Client: My target is 2-hydroxyhepta-2,4-diene-1,7-dioate isomerase from Flavobacteriales: MEADDHLCEGPIFFLKPDSSILLKGRPFFIPEFSDSIFHNVGLLVKINRIGKYISKEFAHKYYDEIGLGVDFTATDVLDKLRRDYLPWEKSKCFDGSMVIGKFIDKKNLINDFSLLKNGLEVQRGNINDMIFSINDIISHVSKFMTMKIGDIIFTGTPFGSSIVKPNDLLVGRLEGEQMFEIKIK

The starting nanobody, numbered sequentially, is: QVQLVETGGGLVQAGGSLRLSCAASGNISSFLRMGWYRQAPGKQRELVAAIYNDGYTSYADSVQGRFTISRDNAKNAVYLQMNSLTPEDTAVYFCNALRQAFRYGSGYEYYWGQGTQVTVSS

Predicted structure:
Amino acid sequence: MEADDHLCEGPIFFLKPDSSILLKGRPFFIPEFSDSIFHNVGLLVKINRIGKYISKEFAHKYYDEIGLGVDFTATDVLDKLRRDYLPWEKSKCFDGSMVIGKFIDKKNLINDFSLLKNGLEVQRGNINDMIFSINDIISHVSKFMTMKIGDIIFTGTPFGSSIVKPNDLLVGRLEGEQMFEIKIK
Amino acid sequence: QVQLVETGGGLVQAGGSLRLSCAASGNISSFLRMGWYRQAPGKQRELVAAIYNDGYTSYADSVQGRFTISRDNAKNAVYLQMNSLTPEDTAVYFCNALRQAFRYGSGYEYYWGQGTQVTVSS
């Protein structure tokens, strides 16, 4: 969600294409078009049912698993796009900009998730810190787009986003389990 | 709401030095990155130097070795020391800052100063 002041309308969202997904086992290569790529760790929700106009009360029926992933954003590119009132896809939807880590059963989610960079914790979050709950997000998005089986929602990120540099190692943890490990090149 | 104010611009002879200052109205320790951009007449605004929340610095190739970015958290200020200036350095210099927009959420806030003119005469 961006710093756009859309009062009382719910979360702002956008779509990433399949080509944004970083292939498992591959390092993330910093693209030549950006000097300022920032990591954003967040919970992932995998949709397992088709629907639209989903009420908040029924949204829990649309997912059984919670995962952990990373959004990579080219913040220098995003700044220019925002200043020029242009679409943001170049800054957020480039190849490898979405890491999809492991998933766990949602019933087991009771603790924090975290991102370690080179062994140091740089981001930490909890599902209860989210401004819009998972059910709020599903309900809102389903008013605009049909939820389909296999859709993955990245639910936002806690404080601690920062630049990635060559040779950084990112490790994500959820419920004490390592969910992904990504080398930056 | 954050305001950035640049000072230290002016007219200088080629080969000379200037030090630009950017004072912030908010606590700069909360910024992920602060930096300096410049824009010459008829050209696009370009990044000159940046300093990140972990102390990492980066510079455009055209200024590497001549310019130094630094910050003073106690004074809520970021500085650009510009040495060995050439007429090609003539531009309006803008202070810029990047902050995470939400305690939890996707997004960034970008803040810009009004700019300060630097003119390098031959």

Consultant: All structures and outcomes here are computed predictions, with no binding measurements behind them.

Client: The binder's Tyr104, in CDR3, packs against target residues including Phe113, Met130 and Pro158, while Ser106 only grazes the target. Where does Tyr104Ile/Ser106Val land relative to the starting design?

Consultant: Below it, with no reliable pose predicted. Isoleucine may be too small to replace the ring, though valine could share the blame. The starting design remains the parent.

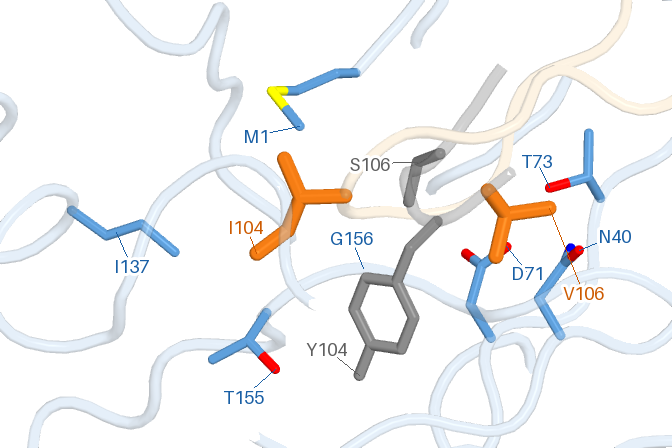
Tyr104Ile/Ser106Val overlaid on the parent's pose near target Asn40, Asp71 and Thr155, with old side chains gray, new ones orange and target residues blue. Dashes in these pictures mark polar contacts in a single prediction; some don't hold up in repeat predictions, and the text doesn't count them.

Client: Binder Arg103 packs and makes a backbone hydrogen bond with target Phe159. Would Arg103Leu/Tyr104Met bind any differently from the parent?

Consultant: Yes, more weakly in the prediction, and without a settled pose. Both candidates remove Tyr104, suggesting that its broad aromatic face matters.

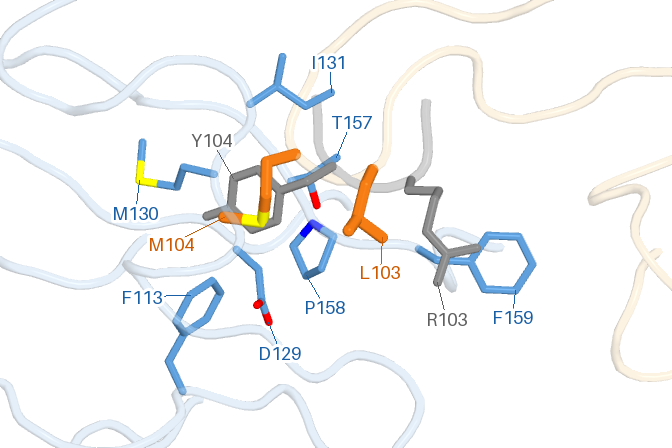
Arg103Leu/Tyr104Met beside target Phe113, Met130 and Phe159.

Client: In CDR3, Phe102 touches target Ile131; Tyr108 packs against target Phe38, Thr73, Thr75 and Leu78 and hydrogen-bonds to Asn40 and Ser161; Tyr110 meets target Thr75, Asp79 and Arg82. Does Phe102Leu/Tyr108Glu/Tyr110Gln damage the interface?

Consultant: Yes, predicted binding suffers badly, and placement becomes uncertain. Swapping two packed rings for flexible polar chains probably costs considerable contact.

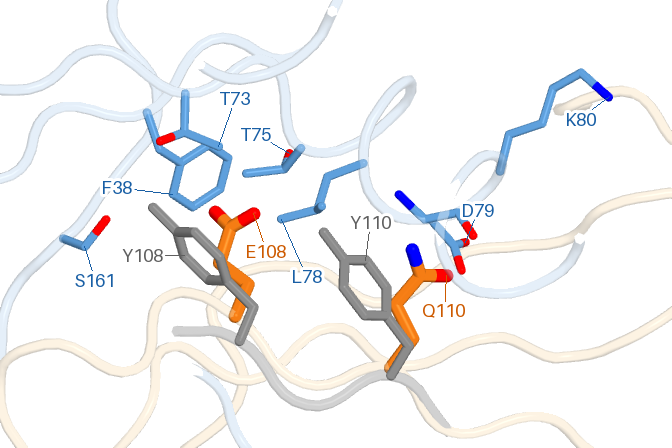
Tyr108Glu/Tyr110Gln overlaid on the parent's pose near target Phe38, Thr75 and Asp79.

Client: Binder Gln100 hydrogen-bonds to the target backbone at Pro158, Gly160 and Ser161. Would Gln100Glu/Tyr108Asp strengthen the grip?

Consultant: No, the modelled grip weakens greatly, leaving no dependable pose. Glutamate lacks glutamine's hydrogen-bond donor, and aspartate puts charge on a partly nonpolar patch; either could be responsible.

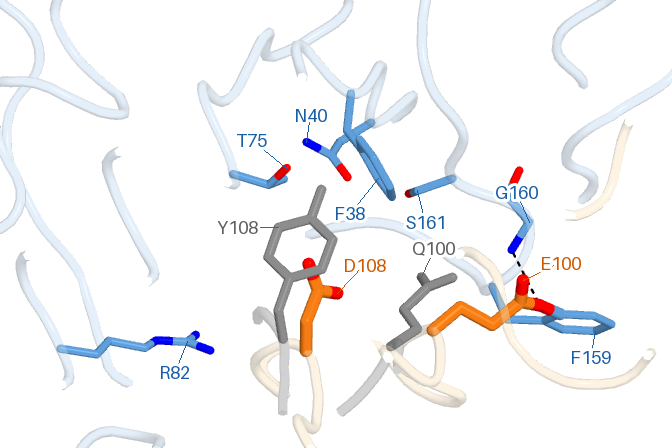
Gln100Glu/Tyr108Asp near target Phe38, Asn40 and Gly160.

Client: Leu32 in CDR1 touches target Phe38 and Ser161; Tyr52 in CDR2 touches target Phe38 and Ile163. Does Leu32Tyr/Tyr52Leu/Tyr108Phe leave affinity intact?

Consultant: No, predicted affinity drops steeply, with no trustworthy pose. All three residues surround target Phe38, so altered fit there is plausible, as is the loss of Tyr108's hydrogen-bonding hydroxyl.

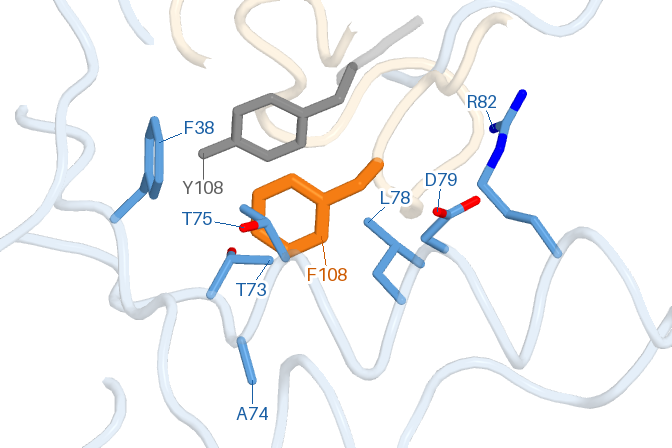
Tyr108Phe overlaid on the parent's pose near target Phe38, Thr73 and Thr75.

Client: Binder Tyr110 hydrogen-bonds to target Thr75's backbone, and Phe102 rests on target Ile131. Would Phe102Leu/Tyr110Trp compromise the hold?

Consultant: Yes, that is the prediction, and the binder finds no clear placement. Tryptophan may be too bulky against the target's helix, although leucine's effect is not separable.

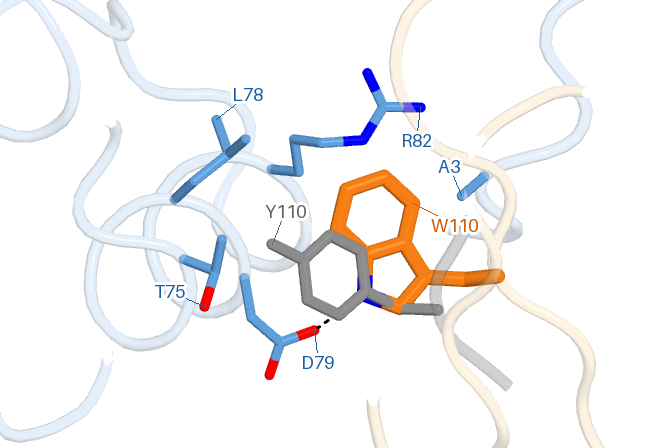
Tyr110Trp beside target Thr75, Asp79 and Arg82.

Client: Binder Ser106 brushes target Glu2, Phe154, Gly156 and Thr157, while Gly107 has no lasting contact. Where does Ser106Arg/Gly107Ile land?

Consultant: Far below the parent, without a convincing modelled pose. Two larger side chains might crowd or reshape CDR3, but no contacts confirm that.

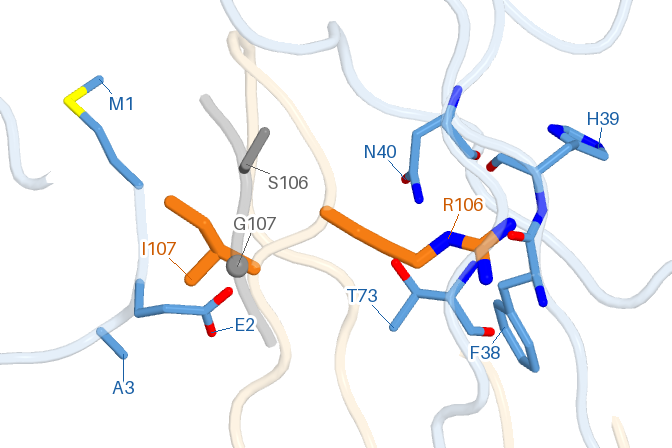
Ser106Arg/Gly107Ile overlaid on the parent's pose near target Glu2, Asn40 and Asp71.

Client: Returning to the binder's rings beside target Ile131 and Thr75, would Phe102Ala/Tyr110Phe bind any differently?

Consultant: Yes, more strongly by prediction, so this becomes the parent. Ala102 makes no steady contact. Phe110 gives up the hydrogen bond but packs against target Thr75, Leu78, Asp79 and Arg82, and binder Asn96 gains a hydrogen bond to Asp79. Nonpolar packing may suit this helix, though either mutation could drive the gain.

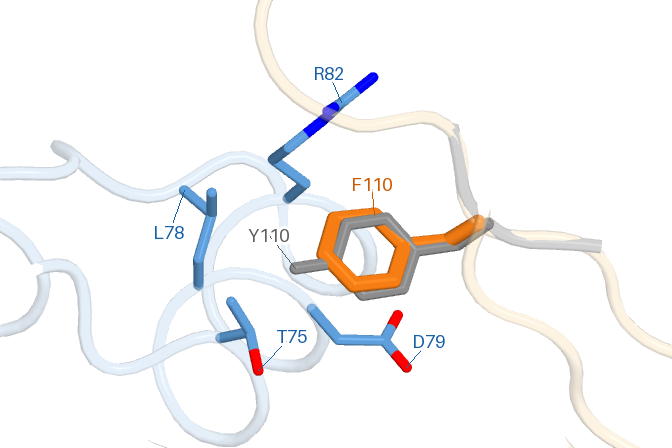
Tyr110Phe beside target Thr75, Leu78, Asp79 and Arg82.

Client: Binder Tyr52 still rests on target Phe38 and Ile163, and Gln100 bonds to the target's backbone. Does Tyr52Arg/Gln100Met damage the interface?

Consultant: Yes, predicted binding suffers severely, and the pose is unresolved. Arginine brings charge to nonpolar neighbours, while methionine cannot reproduce the amide's hydrogen bonds; both are plausible causes.

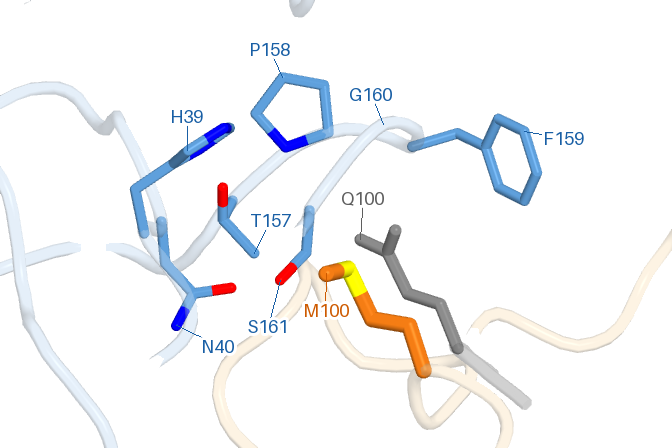
Gln100Met overlaid on the parent's pose near target Pro158, Gly160 and Ser161.

Client: Thr57 and Ser58 in CDR2, like Gly107, have no steady target contacts. Would Thr57Leu/Ser58Lys/Gly107Asp strengthen the grip?

Consultant: Yes, it strengthens predicted binding, and all three carry forward. Asp107 forms a salt bridge with target Arg82 and packs against Trp88, Lys58 touches target Asp35, and Leu57 stays uninvolved. Binder Ser106 gains a backbone hydrogen bond to target Lys92, while Phe110 loses its Arg82 contact. Complementary charge probably helps, though no mutation is isolated.

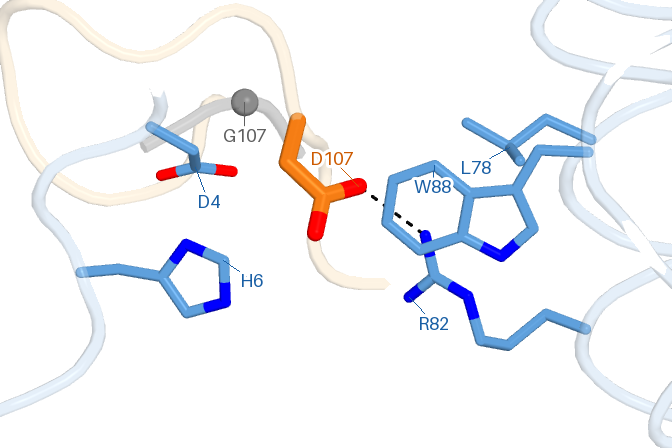
Gly107Asp near target Arg82 and Trp88.

Client: Arg33 in CDR1 hydrogen-bonds to target Ser36, and Leu98 in CDR3 packs against target Phe38 and Thr75. Does Arg33Lys/Leu98Met leave affinity intact?

Consultant: Predicted affinity actually increases, making this the parent. Lys33 loses the hydrogen bond, and Met98 keeps leucine's partners. Flexible methionine may fit better, but the contacts do not explain the gain.

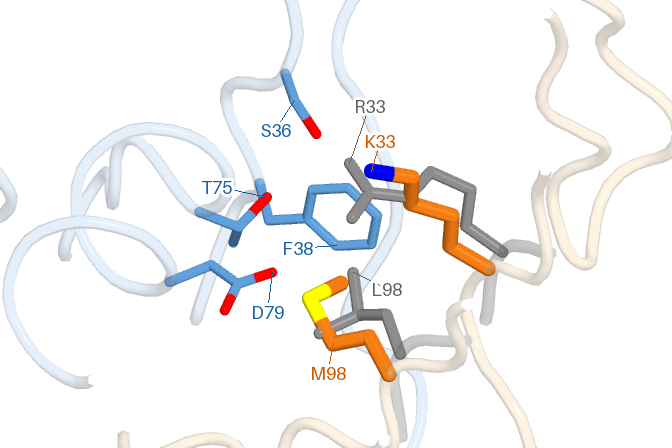
Arg33Lys/Leu98Met near target Ser36, Phe38 and Thr75.

Client: Binder Asn96 bonds to target Asp79, and Tyr108 still reaches target Phe38, Asn40 and Ser161. Would Asn96Lys/Tyr108His compromise the hold?

Consultant: Yes, severely, in the prediction. Lys96 forms a salt bridge with Asp79, but His108 keeps only its contact with target Thr75 and a backbone hydrogen bond to Arg82. The new charge pair apparently cannot make up for tyrosine's lost packing and hydrogen bonds.

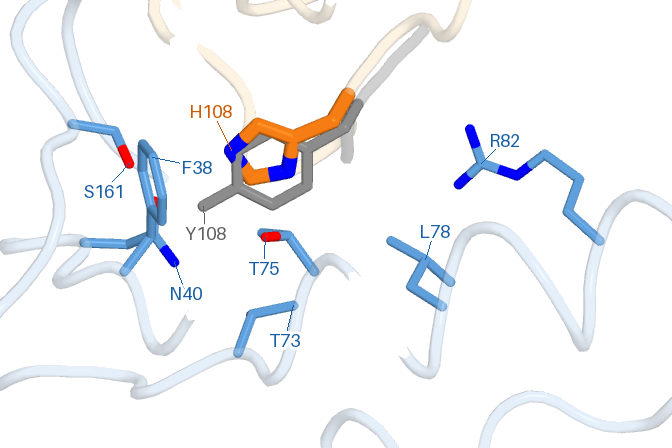
Tyr108His near target Phe38, Asn40, Thr75 and Ser161.

Client: Tyr56 in CDR2 packs against target Ile163 and Lys165, Tyr104 covers the target's Phe113 patch, and Asp107 pairs with target Arg82. Where does Tyr56Trp/Tyr104Leu/Asp107Trp land?

Consultant: Below the parent, as modelled. Trp56 keeps the same partners, and Trp107 trades the salt bridge for broader packing, including target Phe14 and Trp88. Leu104 leaves its patch for target Ile12, and binder Arg103 loses target Phe159. That again suggests position 104 favors tyrosine, although the missing salt bridge may contribute.

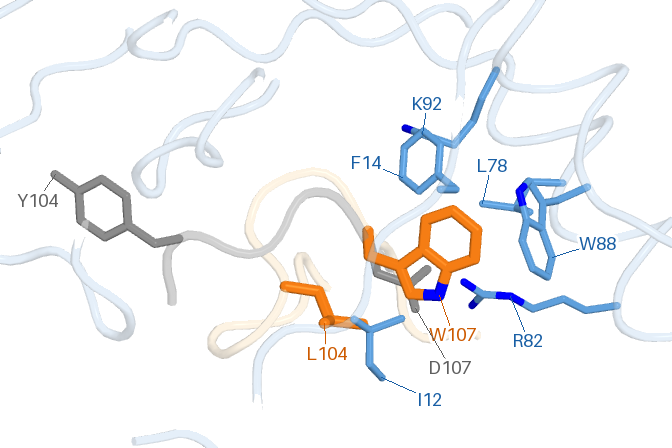
Tyr104Leu/Asp107Trp near target Ile12, Arg82 and Trp88, with the parent overlaid on the candidate's pose.

Client: In CDR3, Gly105 now only skims target Gly156 and Thr157, and Glu109 has no steady partner. Would Gly105Ser/Glu109Leu bind any differently?

Consultant: No, predicted binding is essentially unchanged, and the parent stays. Ser105 grazes Thr157, and Leu109 remains uninvolved. Binder Gln100 exchanges hydrogen bonds to the target backbone at Gly160 and Ser161 for one at Thr157, while binder Asn53 picks up Ser161. These shifts may cancel.

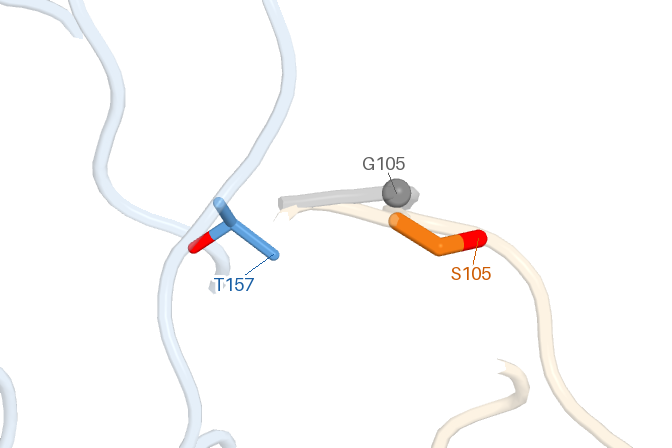
Gly105Ser beside target Thr157.

Client: Binder Asp54 forms a salt bridge with target Lys165, near Tyr52's contacts with target Phe38 and Ile163. Does Tyr52Thr/Asp54Tyr damage the interface?

Consultant: Yes, predicted binding suffers greatly, and the pose shifts. Thr52 retains only Ile163, and Tyr54 touches target Ser162 without the salt bridge. Binder Tyr108 loses Phe38, and Gln100 its bond to target Ser161, suggesting that CDR2 helps position CDR3.

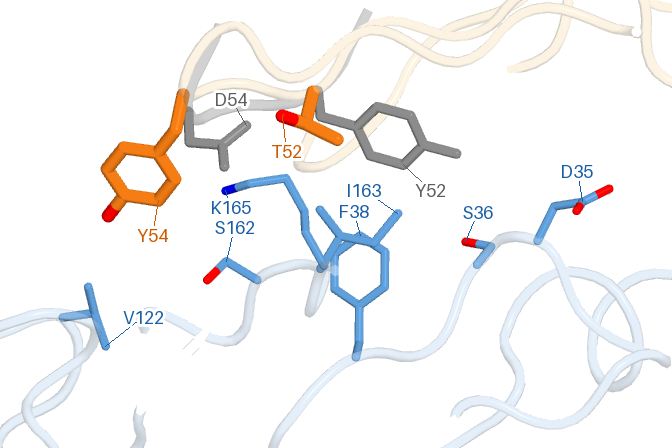
Tyr52Thr/Asp54Tyr near target Phe38, Ser162, Ile163 and Lys165.

Client: Binder Met98 packs against target Phe38 and Thr75, and Phe110 against the target's helix from Thr75 to Arg82. Would Met98Leu/Phe110Tyr strengthen the grip?

Consultant: No, the modelled grip weakens. Both reversions keep their packing partners, and Tyr110 regains its hydrogen bond to Thr75, so the contacts offer no explanation. The result supports the methionine and phenylalanine pairing without separating their effects.

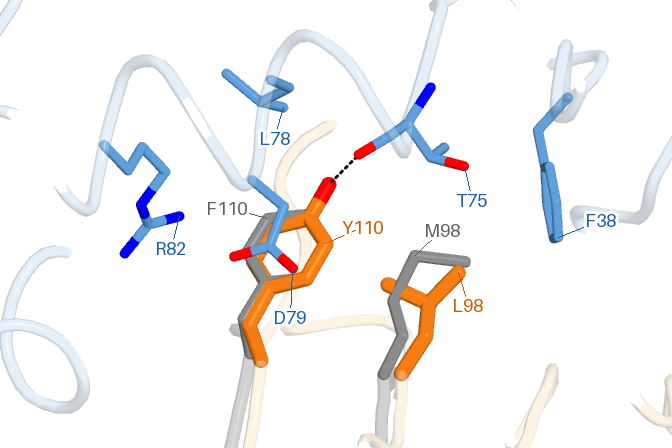
Met98Leu/Phe110Tyr near target Phe38, Thr75 and Asp79.

Client: Which design comes out best overall?

Consultant: The one carrying Arg33Lys/Thr57Leu/Ser58Lys/Leu98Met/Phe102Ala/Gly107Asp/Tyr110Phe. It is predicted to bind far better than the start, with moderate confidence in the interface. Its sequence is: QVQLVETGGGLVQAGGSLRLSCAASGNISSFLKMGWYRQAPGKQRELVAAIYNDGYLKYADSVQGRFTISRDNAKNAVYLQMNSLTPEDTAVYFCNAMRQAARYGSDYEFYWGQGTQVTVSS

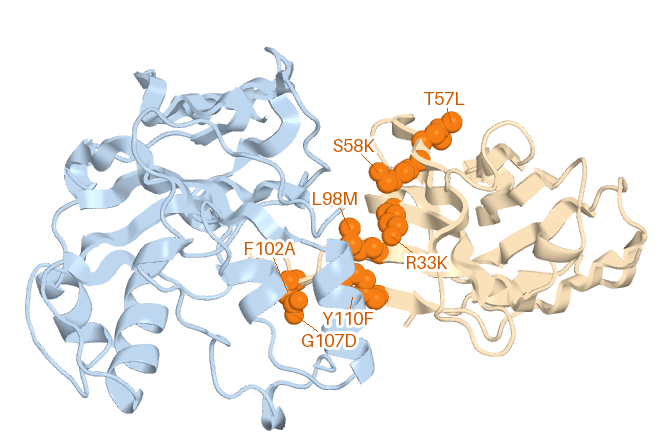
The final complex, with the target pale blue, the binder pale orange and side chains that differ from the start as orange spheres.

Client: What does this target want from a binder?

Consultant: The predictions favor tyrosines at binder positions 52, 104 and 108: the first against target Phe38 and Ile163, the second across Phe113, Met130 and Pro158, and the third packing on Phe38 while hydrogen-bonding to Asn40 and Ser161. They also favor a neutral amide at 100 for the target's backbone, methionine at 98 with phenylalanine at 110 around target Thr75, and aspartates at 54 and 107 opposite target Lys165 and Arg82.

Binder positions 102, 105 and 109 look more tolerant. The predictions discourage replacing the three tyrosines or Gln100, or enlarging position 110. Because every candidate combines mutations, these individual preferences remain inferences.